Biochemist: What is the target, and where does the binder sit?

Structural biologist: It is the protein component of bacterial ribonuclease P, the enzyme that matures tRNA. A nanobody is modelled against a helical stretch and the neighbouring strands and loops. All structures and changes in binding are computed, not measured in the lab.

Biochemist: Here are the sequences, each numbered sequentially rather than by an antibody scheme.

Target: MKNSITNKDFKKVLFSSKSLHVRDLLFYYDNQQSSSGISFIVSRKCGKAVLRNKFKRRCRSLYQKLYKNHSIKSAIIVKPLEPLDNNYSWNELSRSFELFYSKLSA

Starting nanobody: QVQLVESGGGLVQAGGSLRLSCAASGSTSGIDSRGWYRQAPGKQRELVAAISSSGLISYADSVKGRFTLSRDNAKNTVYLQMNSLKPEDTAVYYCNVLSRGRYWGQGTQVTVSS

Predicted structure:
Amino acid sequence: MKNSITNKDFKKVLFSSKSLHVRDLLFYYDNQQSSSGISFIVSRKCGKAVLRNKFKRRCRSLYQKLYKNHSIKSAIIVKPLEPLDNNYSWNELSRSFELFYSKLSA
Amino acid sequence: QVQLVESGGGLVQAGGSLRLSCAASGSTSGIDSRGWYRQAPGKQRELVAAISSSGLISYADSVKGRFTLSRDNAKNTVYLQMNSLKPEDTAVYYCNVLSRGRYWGQGTQVTVSS
């Protein structure tokens, strides 16, 4: 299953100027249900490639679970606001995604 | 915190040109996009032109070929050159910076008379 969004959809999400700051993550999203998928703004300053790829993989998994549970068809861009490390737990990341969805649906 | 200073709006006849400027100051690290949005009376705010930190750029279809977005990273400033202005371009133009937060300028009125 493809989780990535196109460059067109990436620009649409980024330039919609919609954002939510949830715990240590920043989520960019659009107001309209035009596409689905997840993308990232994760610079080399956030950590080594292994850590960045682990972060992206976990976020993709959480996006798929929440997409199914809540029937949201919205493309999002996720940006970590703090450096990544090995101690960032799955439960903390999962909580951040659930809080994002809760705020988006309200 | 990001502060935005807009300038360059005004009244112009159809076919004319204006150049908008938006200078950003304060905590400007981590900017992901910058651009111009506009809102006409009774309408929703719409994208005019925007550029990402990596250089991805988008223009509204209604302004392609007439408006040009540029940036001067040394001055933390973006410009919108607006040529061949039409009455339909009349709106309040807002600059926007997207970073850790969403920041908008106060808006500058552009009025294009026929």
């Amino acid at each position: 299953m493809k989780n990535s969004i196109t460059n067109k959809d990436f620009k649409k999400v980024l330039f919609s100027s919609k954002s939510l700051h949830v715990r240590d993550l920043l989520f960019y999203y659009d107001n309209q249900q035009s596409s689905s998928g997840i993308s990232f703004i994760v610079s080399r300053k956030c950590g080594k490639a292994v850590l960045r790829n682990k972060f992206k993989r976990r976020c993709r998994s959480l996006y798929q679970k929440l997409y199914k549970n809540h029937s949201i068809k919205s493309a999002i861009i996720v940006k970590p606001l703090e450096p990544l490390d090995n101690n960032y737990s799955w439960n903390e990341l999962s909580r951040s995604f659930e809080l994002f969805y809760s705020k988006l649906s309200a | 915190q990001v502060q935005l200073v807009e300038s360059g709006g005004g009244l112009v006849q159809a076919g004319g040109s204006l150049r908008l400027s938006c200078a950003a100051s304060g905590s400007t690290s981590g900017i992901d996009s910058r651009g111009w949005y506009r809102q006409a009376p009774g309408k929703q705010r719409e994208l005019v032109a925007a550029i990402s930190s990596s250089g991805l750029i988008s223009y509204a279809d209604s302004v392609k070929g007439r408006f040009t977005l540029s940036r001067d990273n040394a001055k933390n400033t973006v410009y919108l050159q607006m040529n061949s202005l039409k009455p339909e371009d009349t709106a309040v133009y807002y600059c926007n910076v997207l970073s850790r937060g969403r920041y908008w300028g106060q808006g500058t009125q552009v009025t294009v008379s026929s």

What touches what?

Structural biologist: The target offers F10, K11, L14 and F15 on the helix, S17 and L81 in loops, and S19, L26, Y28, I41 and K79 on strands. Binder S33, A50, S52 and S58 surround target F15, while binder D32 and L98 meet target Y28. This design is our initial reference, and each candidate mutates whichever is best so far.

Biochemist: What would you expect A50D/S52W/N96S to do to binding?

Structural biologist: Probably weaken it greatly, as no reliable pose emerges. Binder A50 and S52 lie against target F15, while N96 has no steady contact. A charge and a bulky ring may suit that hydrophobic spot poorly, but the mutations cannot be separated.

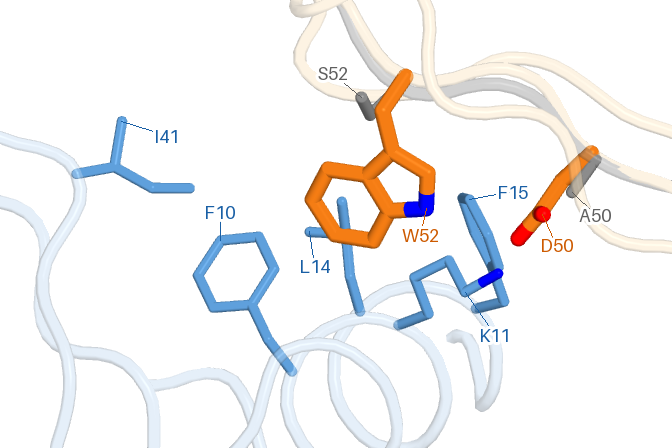
S52W and A50D laid onto the reference pose near target F10, K11, L14 and F15, with old side chains gray, new ones orange and target residues blue. Here and below, any dashes link polar atoms that lie close in one sampled model; the text follows the consensus of the predictions, so the two can differ.

Biochemist: Does S33A/S99R leave binding unchanged?

Structural biologist: No, predicted binding goes up, and this becomes the reference. In CDR1, A33 keeps serine's contacts with target L14 and F15, and shedding a hydroxyl may suit those nonpolar neighbours. In CDR3, R99 only grazes target Y28, while R100 moves from target L81 to L26 and gains a backbone hydrogen bond to S19. Either mutation could be responsible.

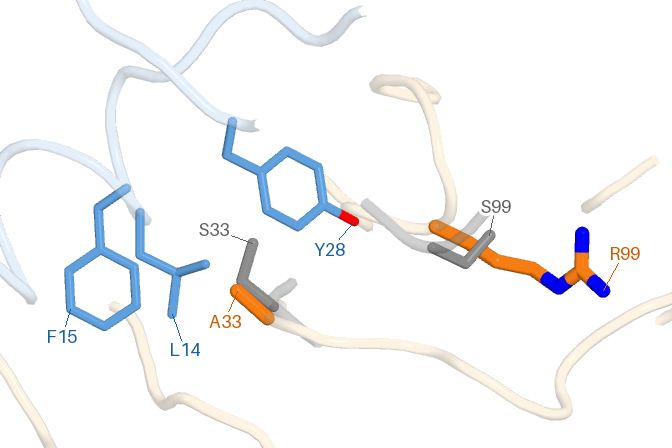
S33A and S99R with target L14, F15 and Y28.

Biochemist: Would R100E help or hurt?

Structural biologist: Neither, really, in the prediction, so the reference stays. Glutamate still rests on target L26, but the binder's backbone hydrogen bonds from this position to target S19 and Y28 disappear. The positive charge seems dispensable in this setting.

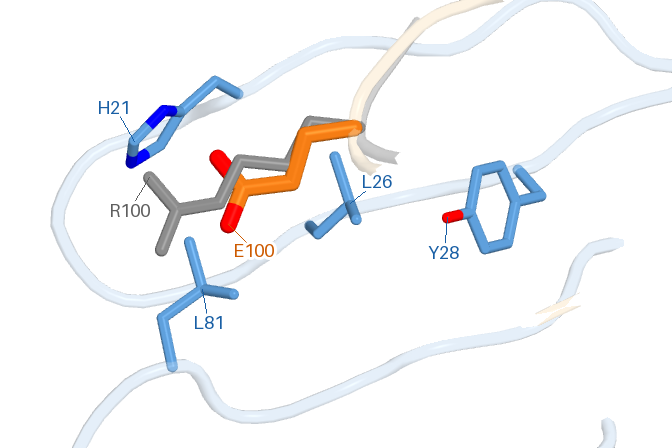
R100E with target H21, L26, Y28 and L81.

Biochemist: Does G30E/A50Y/I51F tend to improve or spoil binding?

Structural biologist: It is predicted to spoil it badly, leaving no dependable pose. In the reference, binder G30 hydrogen-bonds through its backbone to target K79, A50 contacts target F15, and I51 brushes it. Two added rings might crowd F15, though G30E could contribute.

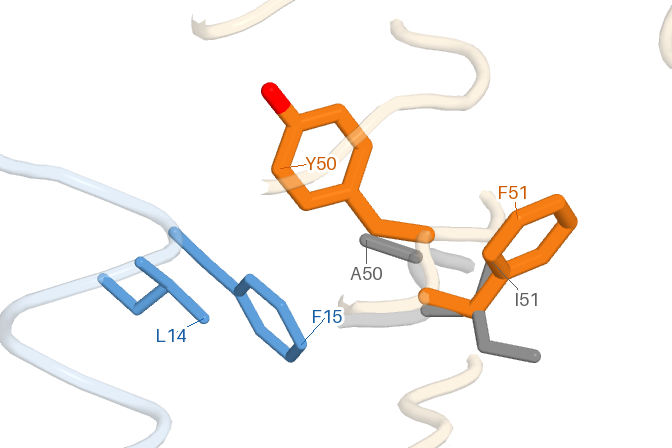
A50Y and I51F with target L14 and F15.

Biochemist: What do you expect from L56I/R102N?

Structural biologist: Probably much weaker binding, with no convincing placement. Binder L56 in CDR2 lies on target F10 and K11, and R102 in CDR3 hydrogen-bonds to the target backbone at L14, F15 and S17. Isoleucine branches earlier and asparagine has less reach, so either patch could be disturbed.

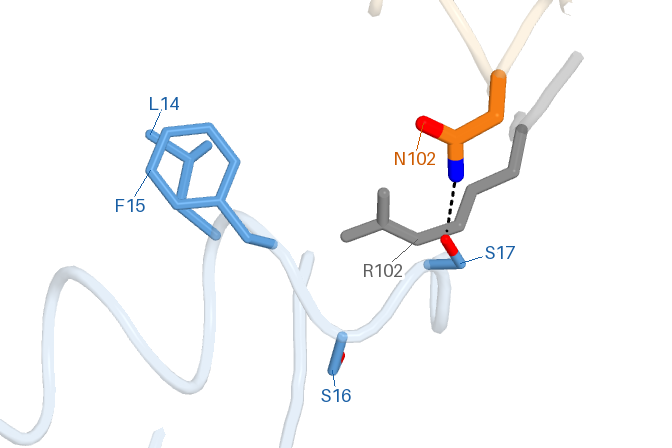
R102N with target L14, F15, S16 and S17.

Biochemist: Is binding unchanged by A33V/L56K/L98H?

Structural biologist: No, computed binding drops sharply. V33 and K56 keep their predecessors' partners, but H98 trades target L14 for S17 while staying on Y28. The pose shifts, and binder D32 loses target I41. Putting polar residues in place of two packing leucines is a plausible cause, as is valine's extra bulk.

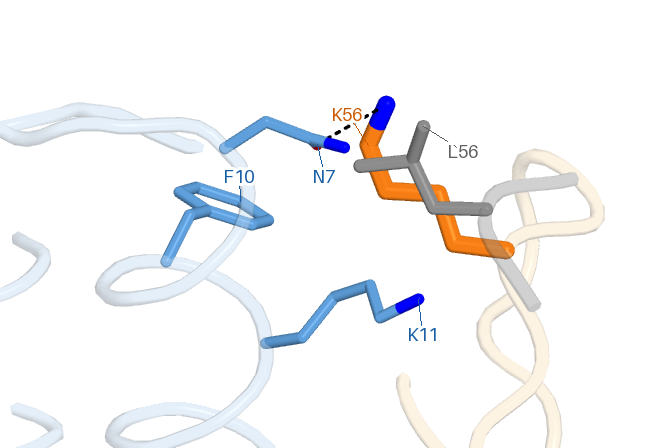
L56K with target N7, F10 and K11.

Biochemist: Would L98F alone help or hurt?

Structural biologist: Hurt, and heavily, by the prediction. In CDR3, leucine bridges target L14 and Y28. Phenylalanine keeps Y28 but swaps L14 for S19, and neighbouring binder R100 loses its contact with target L26 and its hydrogen bond to Y28. Shape evidently matters here as well as hydrophobicity.

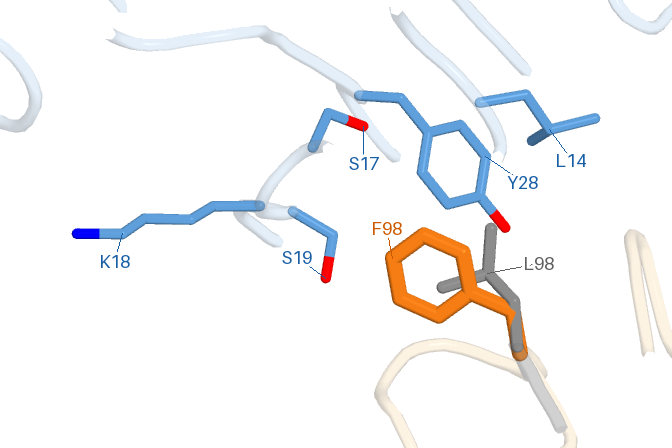
L98F with target L14, S17, K18, S19 and Y28.

Biochemist: Does A33Y improve things or spoil them?

Structural biologist: It is expected to spoil binding severely, and no trustworthy pose remains. Alanine sits against target L14 and F15, where serine also fits. There is probably no room for a ring.

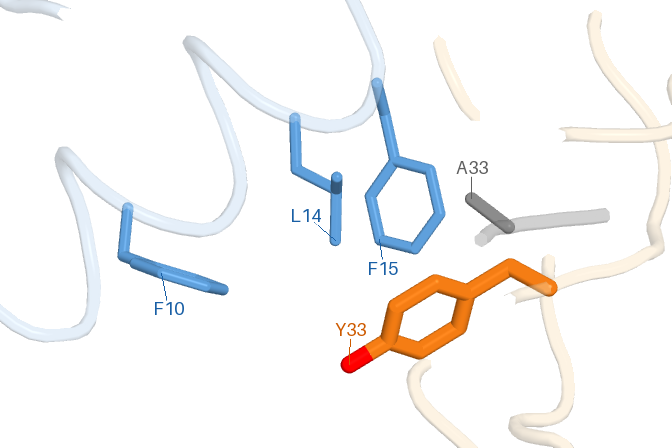
A33Y with target F10, L14 and F15.

Biochemist: What would I57V do, if anything?

Structural biologist: Probably nothing to binding, and we keep the reference. This CDR2 residue hydrogen-bonds to target K11 through its backbone, which valine does equally. Adjacent binder S58 loses contact with K11, apparently at little cost.

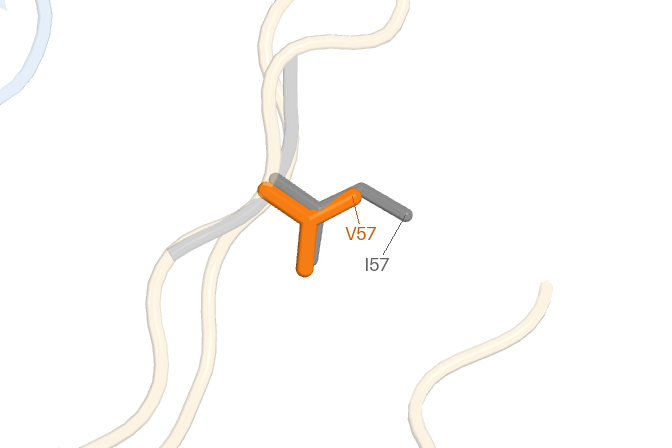
I57V, with no target residue close enough to be drawn.

Biochemist: Does A50N leave binding as it is?

Structural biologist: No, predicted binding goes down. Asparagine still touches target F15, but binder R102 no longer packs against that ring. A larger, polar amide likely makes a poorer neighbour for it than alanine's methyl group.

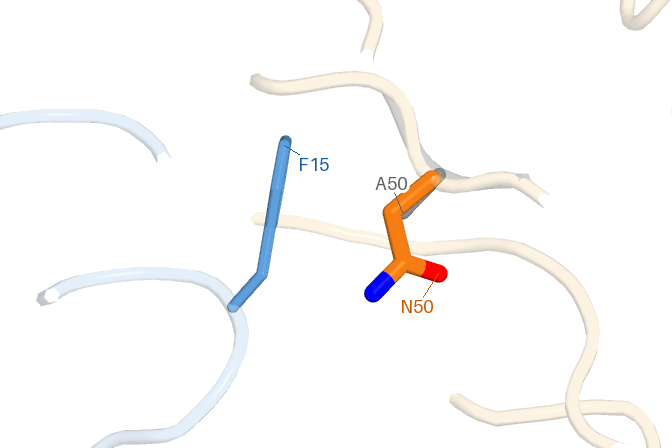
A50N with target F15.

Biochemist: Would D32V/L98I help or hurt?

Structural biologist: Hurt greatly, the prediction says, with no settled pose. Binder D32 forms a salt bridge with target K79, hydrogen-bonds to Y28 and touches I41. Valine can make neither polar bond, and isoleucine reshapes the contact with target L14 and Y28. Both could matter.

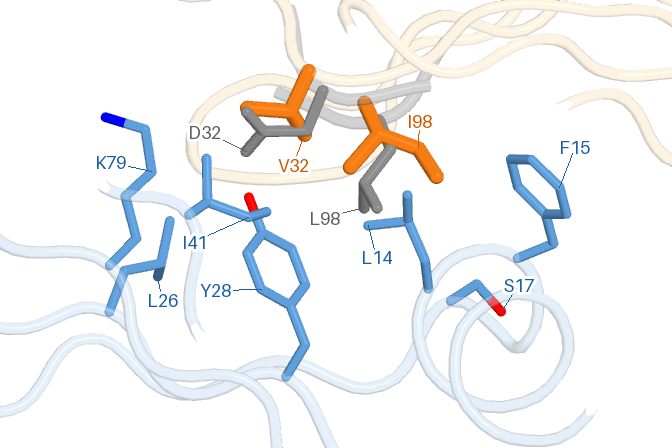
D32V and L98I with target L14, F15, S17, Y28, I41 and K79.

Biochemist: Does G30Y/S52R/L56F tend to improve or spoil the interaction?

Structural biologist: It should spoil it badly, since the complex cannot be placed with confidence. All three side chains grow, at positions facing target K79, F15 and the F10–K11 pair respectively. Crowding is plausible, but I cannot say where.

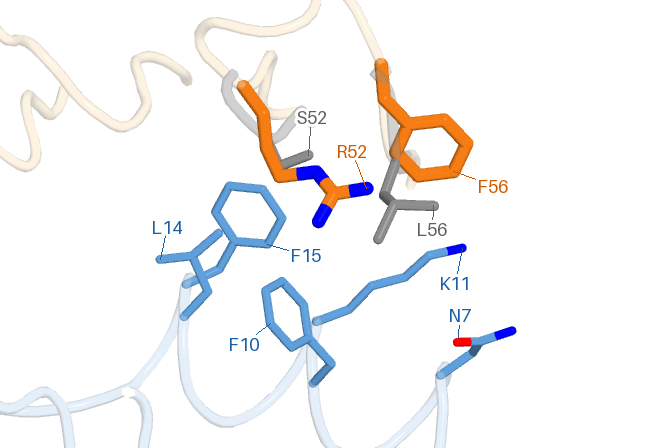
S52R and L56F with target N7, F10, K11, L14 and F15.

Biochemist: What would you expect of R102T?

Structural biologist: Probably stronger binding, making it the new reference. Threonine gives up arginine's bonds to the target backbone at L14 and F15, keeps the one at S17, packs against S17 and hydrogen-bonds to S19. Binder Y37 and N96 gain hydrogen bonds to target S17, and framework L47 reaches target F15, although R100 loses target S19 and L26. The shorter side chain may let the target loop nestle closer.

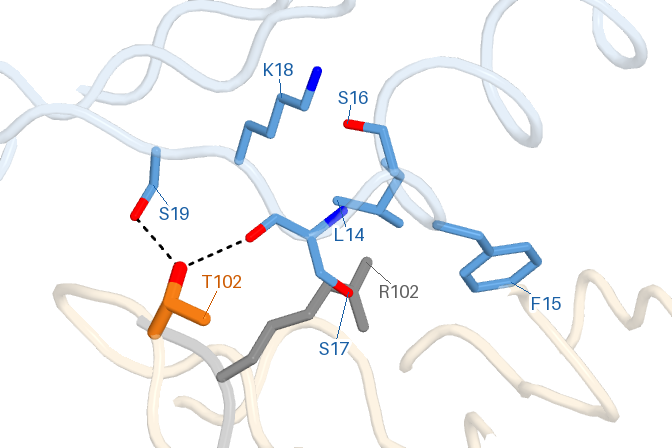
R102T with target L14, F15, S17 and S19.

Biochemist: Does A50P/L98Y/R100L leave binding unchanged?

Structural biologist: No, expected binding falls steeply, with no credible pose. In this reference, binder A50 contacts target F15, L98 spans target L14, S17 and Y28, and R100 rests on target L81. Tyrosine may misfit as phenylalanine seems to, and proline may strain its strand, but no mutation is isolated.

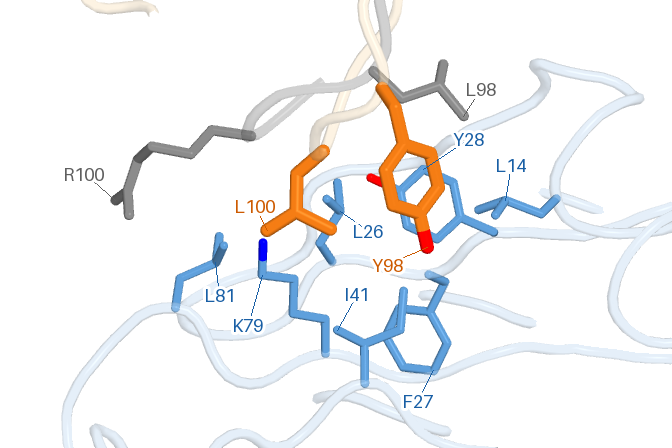
L98Y and R100L laid onto the reference pose near target L14, L26, Y28 and L81.

Biochemist: Would G30S/L98R/R100Y help or hurt?

Structural biologist: Hurt considerably, as modelled. S30 skims target K79 as glycine does, and Y100 stays on target L81. R98 retains leucine's partners and adds hydrogen bonds to the target backbone at L14 and K18. However, binder Y37, N96 and T102 all lose hydrogen bonds to target S17, which may outweigh the gains.

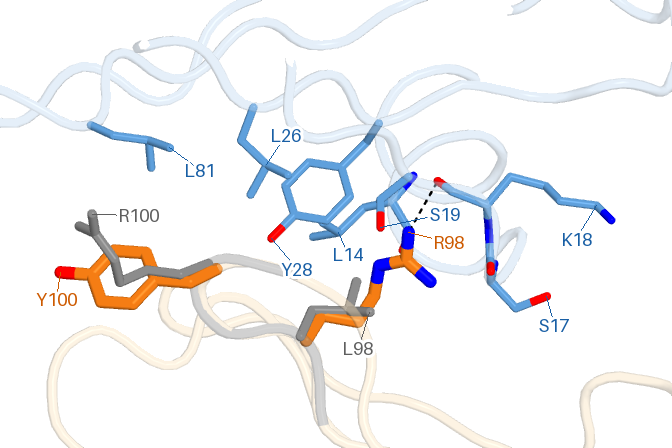
L98R and R100Y with target L14, S17, K18, Y28 and L81.

Biochemist: On the present reference, does R100E improve or spoil binding?

Structural biologist: It is predicted to spoil it severely, leaving no firm pose. The same mutation is about neutral before R102T, where arginine lies on target L26 rather than L81. Context seems to matter, though the contacts do not explain so large a drop.

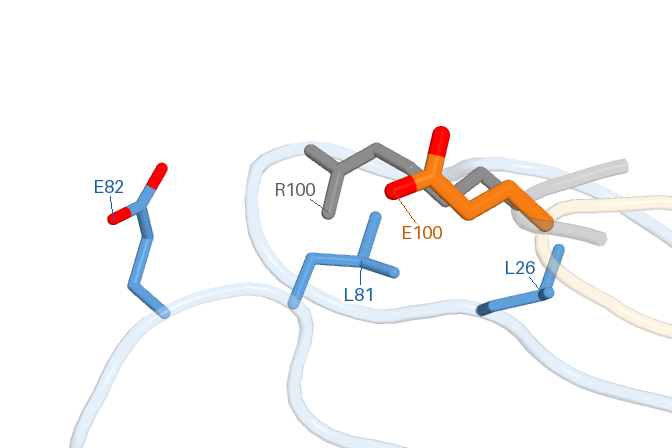
R100E with target L26, L81 and E82.

Biochemist: What would you expect G30S/R100E/G101R to do?

Structural biologist: Probably strengthen binding, so it becomes the reference. S30 makes a backbone hydrogen bond to target K79, which glycine only skims. E100 lightly touches target H21, L26 and L81, and R101 grazes target S19. Binder R99 gains a backbone hydrogen bond to target Y28, while T102 loses its bond to target S19. R101 might offset the charge change next door, but S30 could equally be responsible.

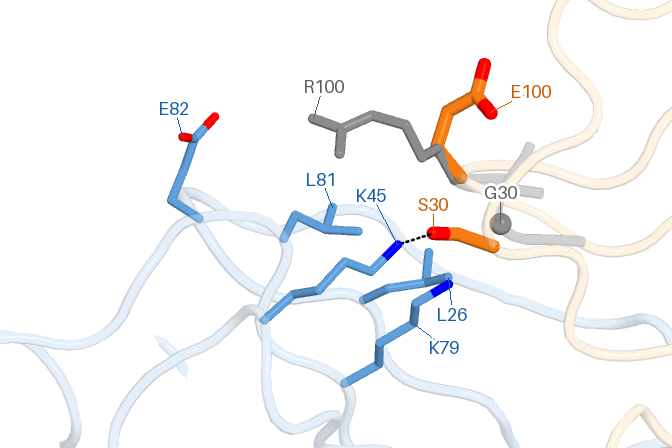
R100E and G30S with target L26, K45, K79, L81 and E82.

Biochemist: Which design is best overall?

Structural biologist: That one, carrying G30S/S33A/S99R/R100E/G101R/R102T. Its modelled interface is confident, and its predicted binding is far better than the starting design's.

Final nanobody: QVQLVESGGGLVQAGGSLRLSCAASGSTSSIDARGWYRQAPGKQRELVAAISSSGLISYADSVKGRFTLSRDNAKNTVYLQMNSLKPEDTAVYYCNVLRERTYWGQGTQVTVSS

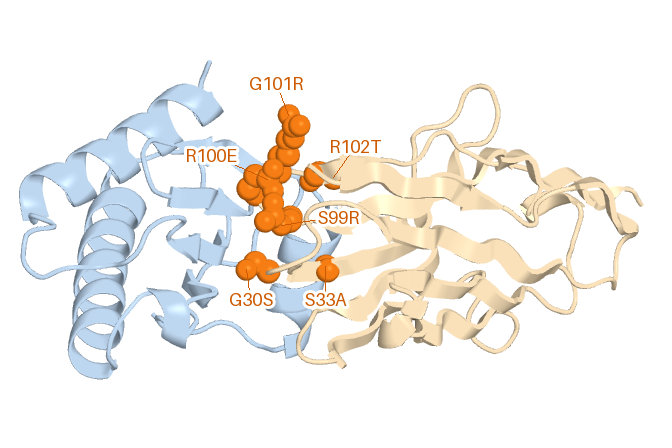
The final complex, with the target pale blue, the binder pale orange and side chains that differ from the start as orange spheres.

Biochemist: So what does this target want from a binder?

Structural biologist: The predictions favor small side chains around target L14 and F15: alanine at binder 33 and 50, with serine retained at 52 and 58. They favor leucine at 98, bridging target L14 and Y28, and threonine at 102, joining binder Y37 and N96 around target S17. Binder D32, paired with target K79 and Y28, and L56, on target F10 and K11, look worth keeping, though neither is mutated alone.

Position 57 accepts isoleucine or valine, and the charge at 100 has to be judged alongside its neighbours. The predictions argue against bulky or amide side chains crowding target F15, a ring at binder 98, and changes that break up the hydrogen bonds around target S17.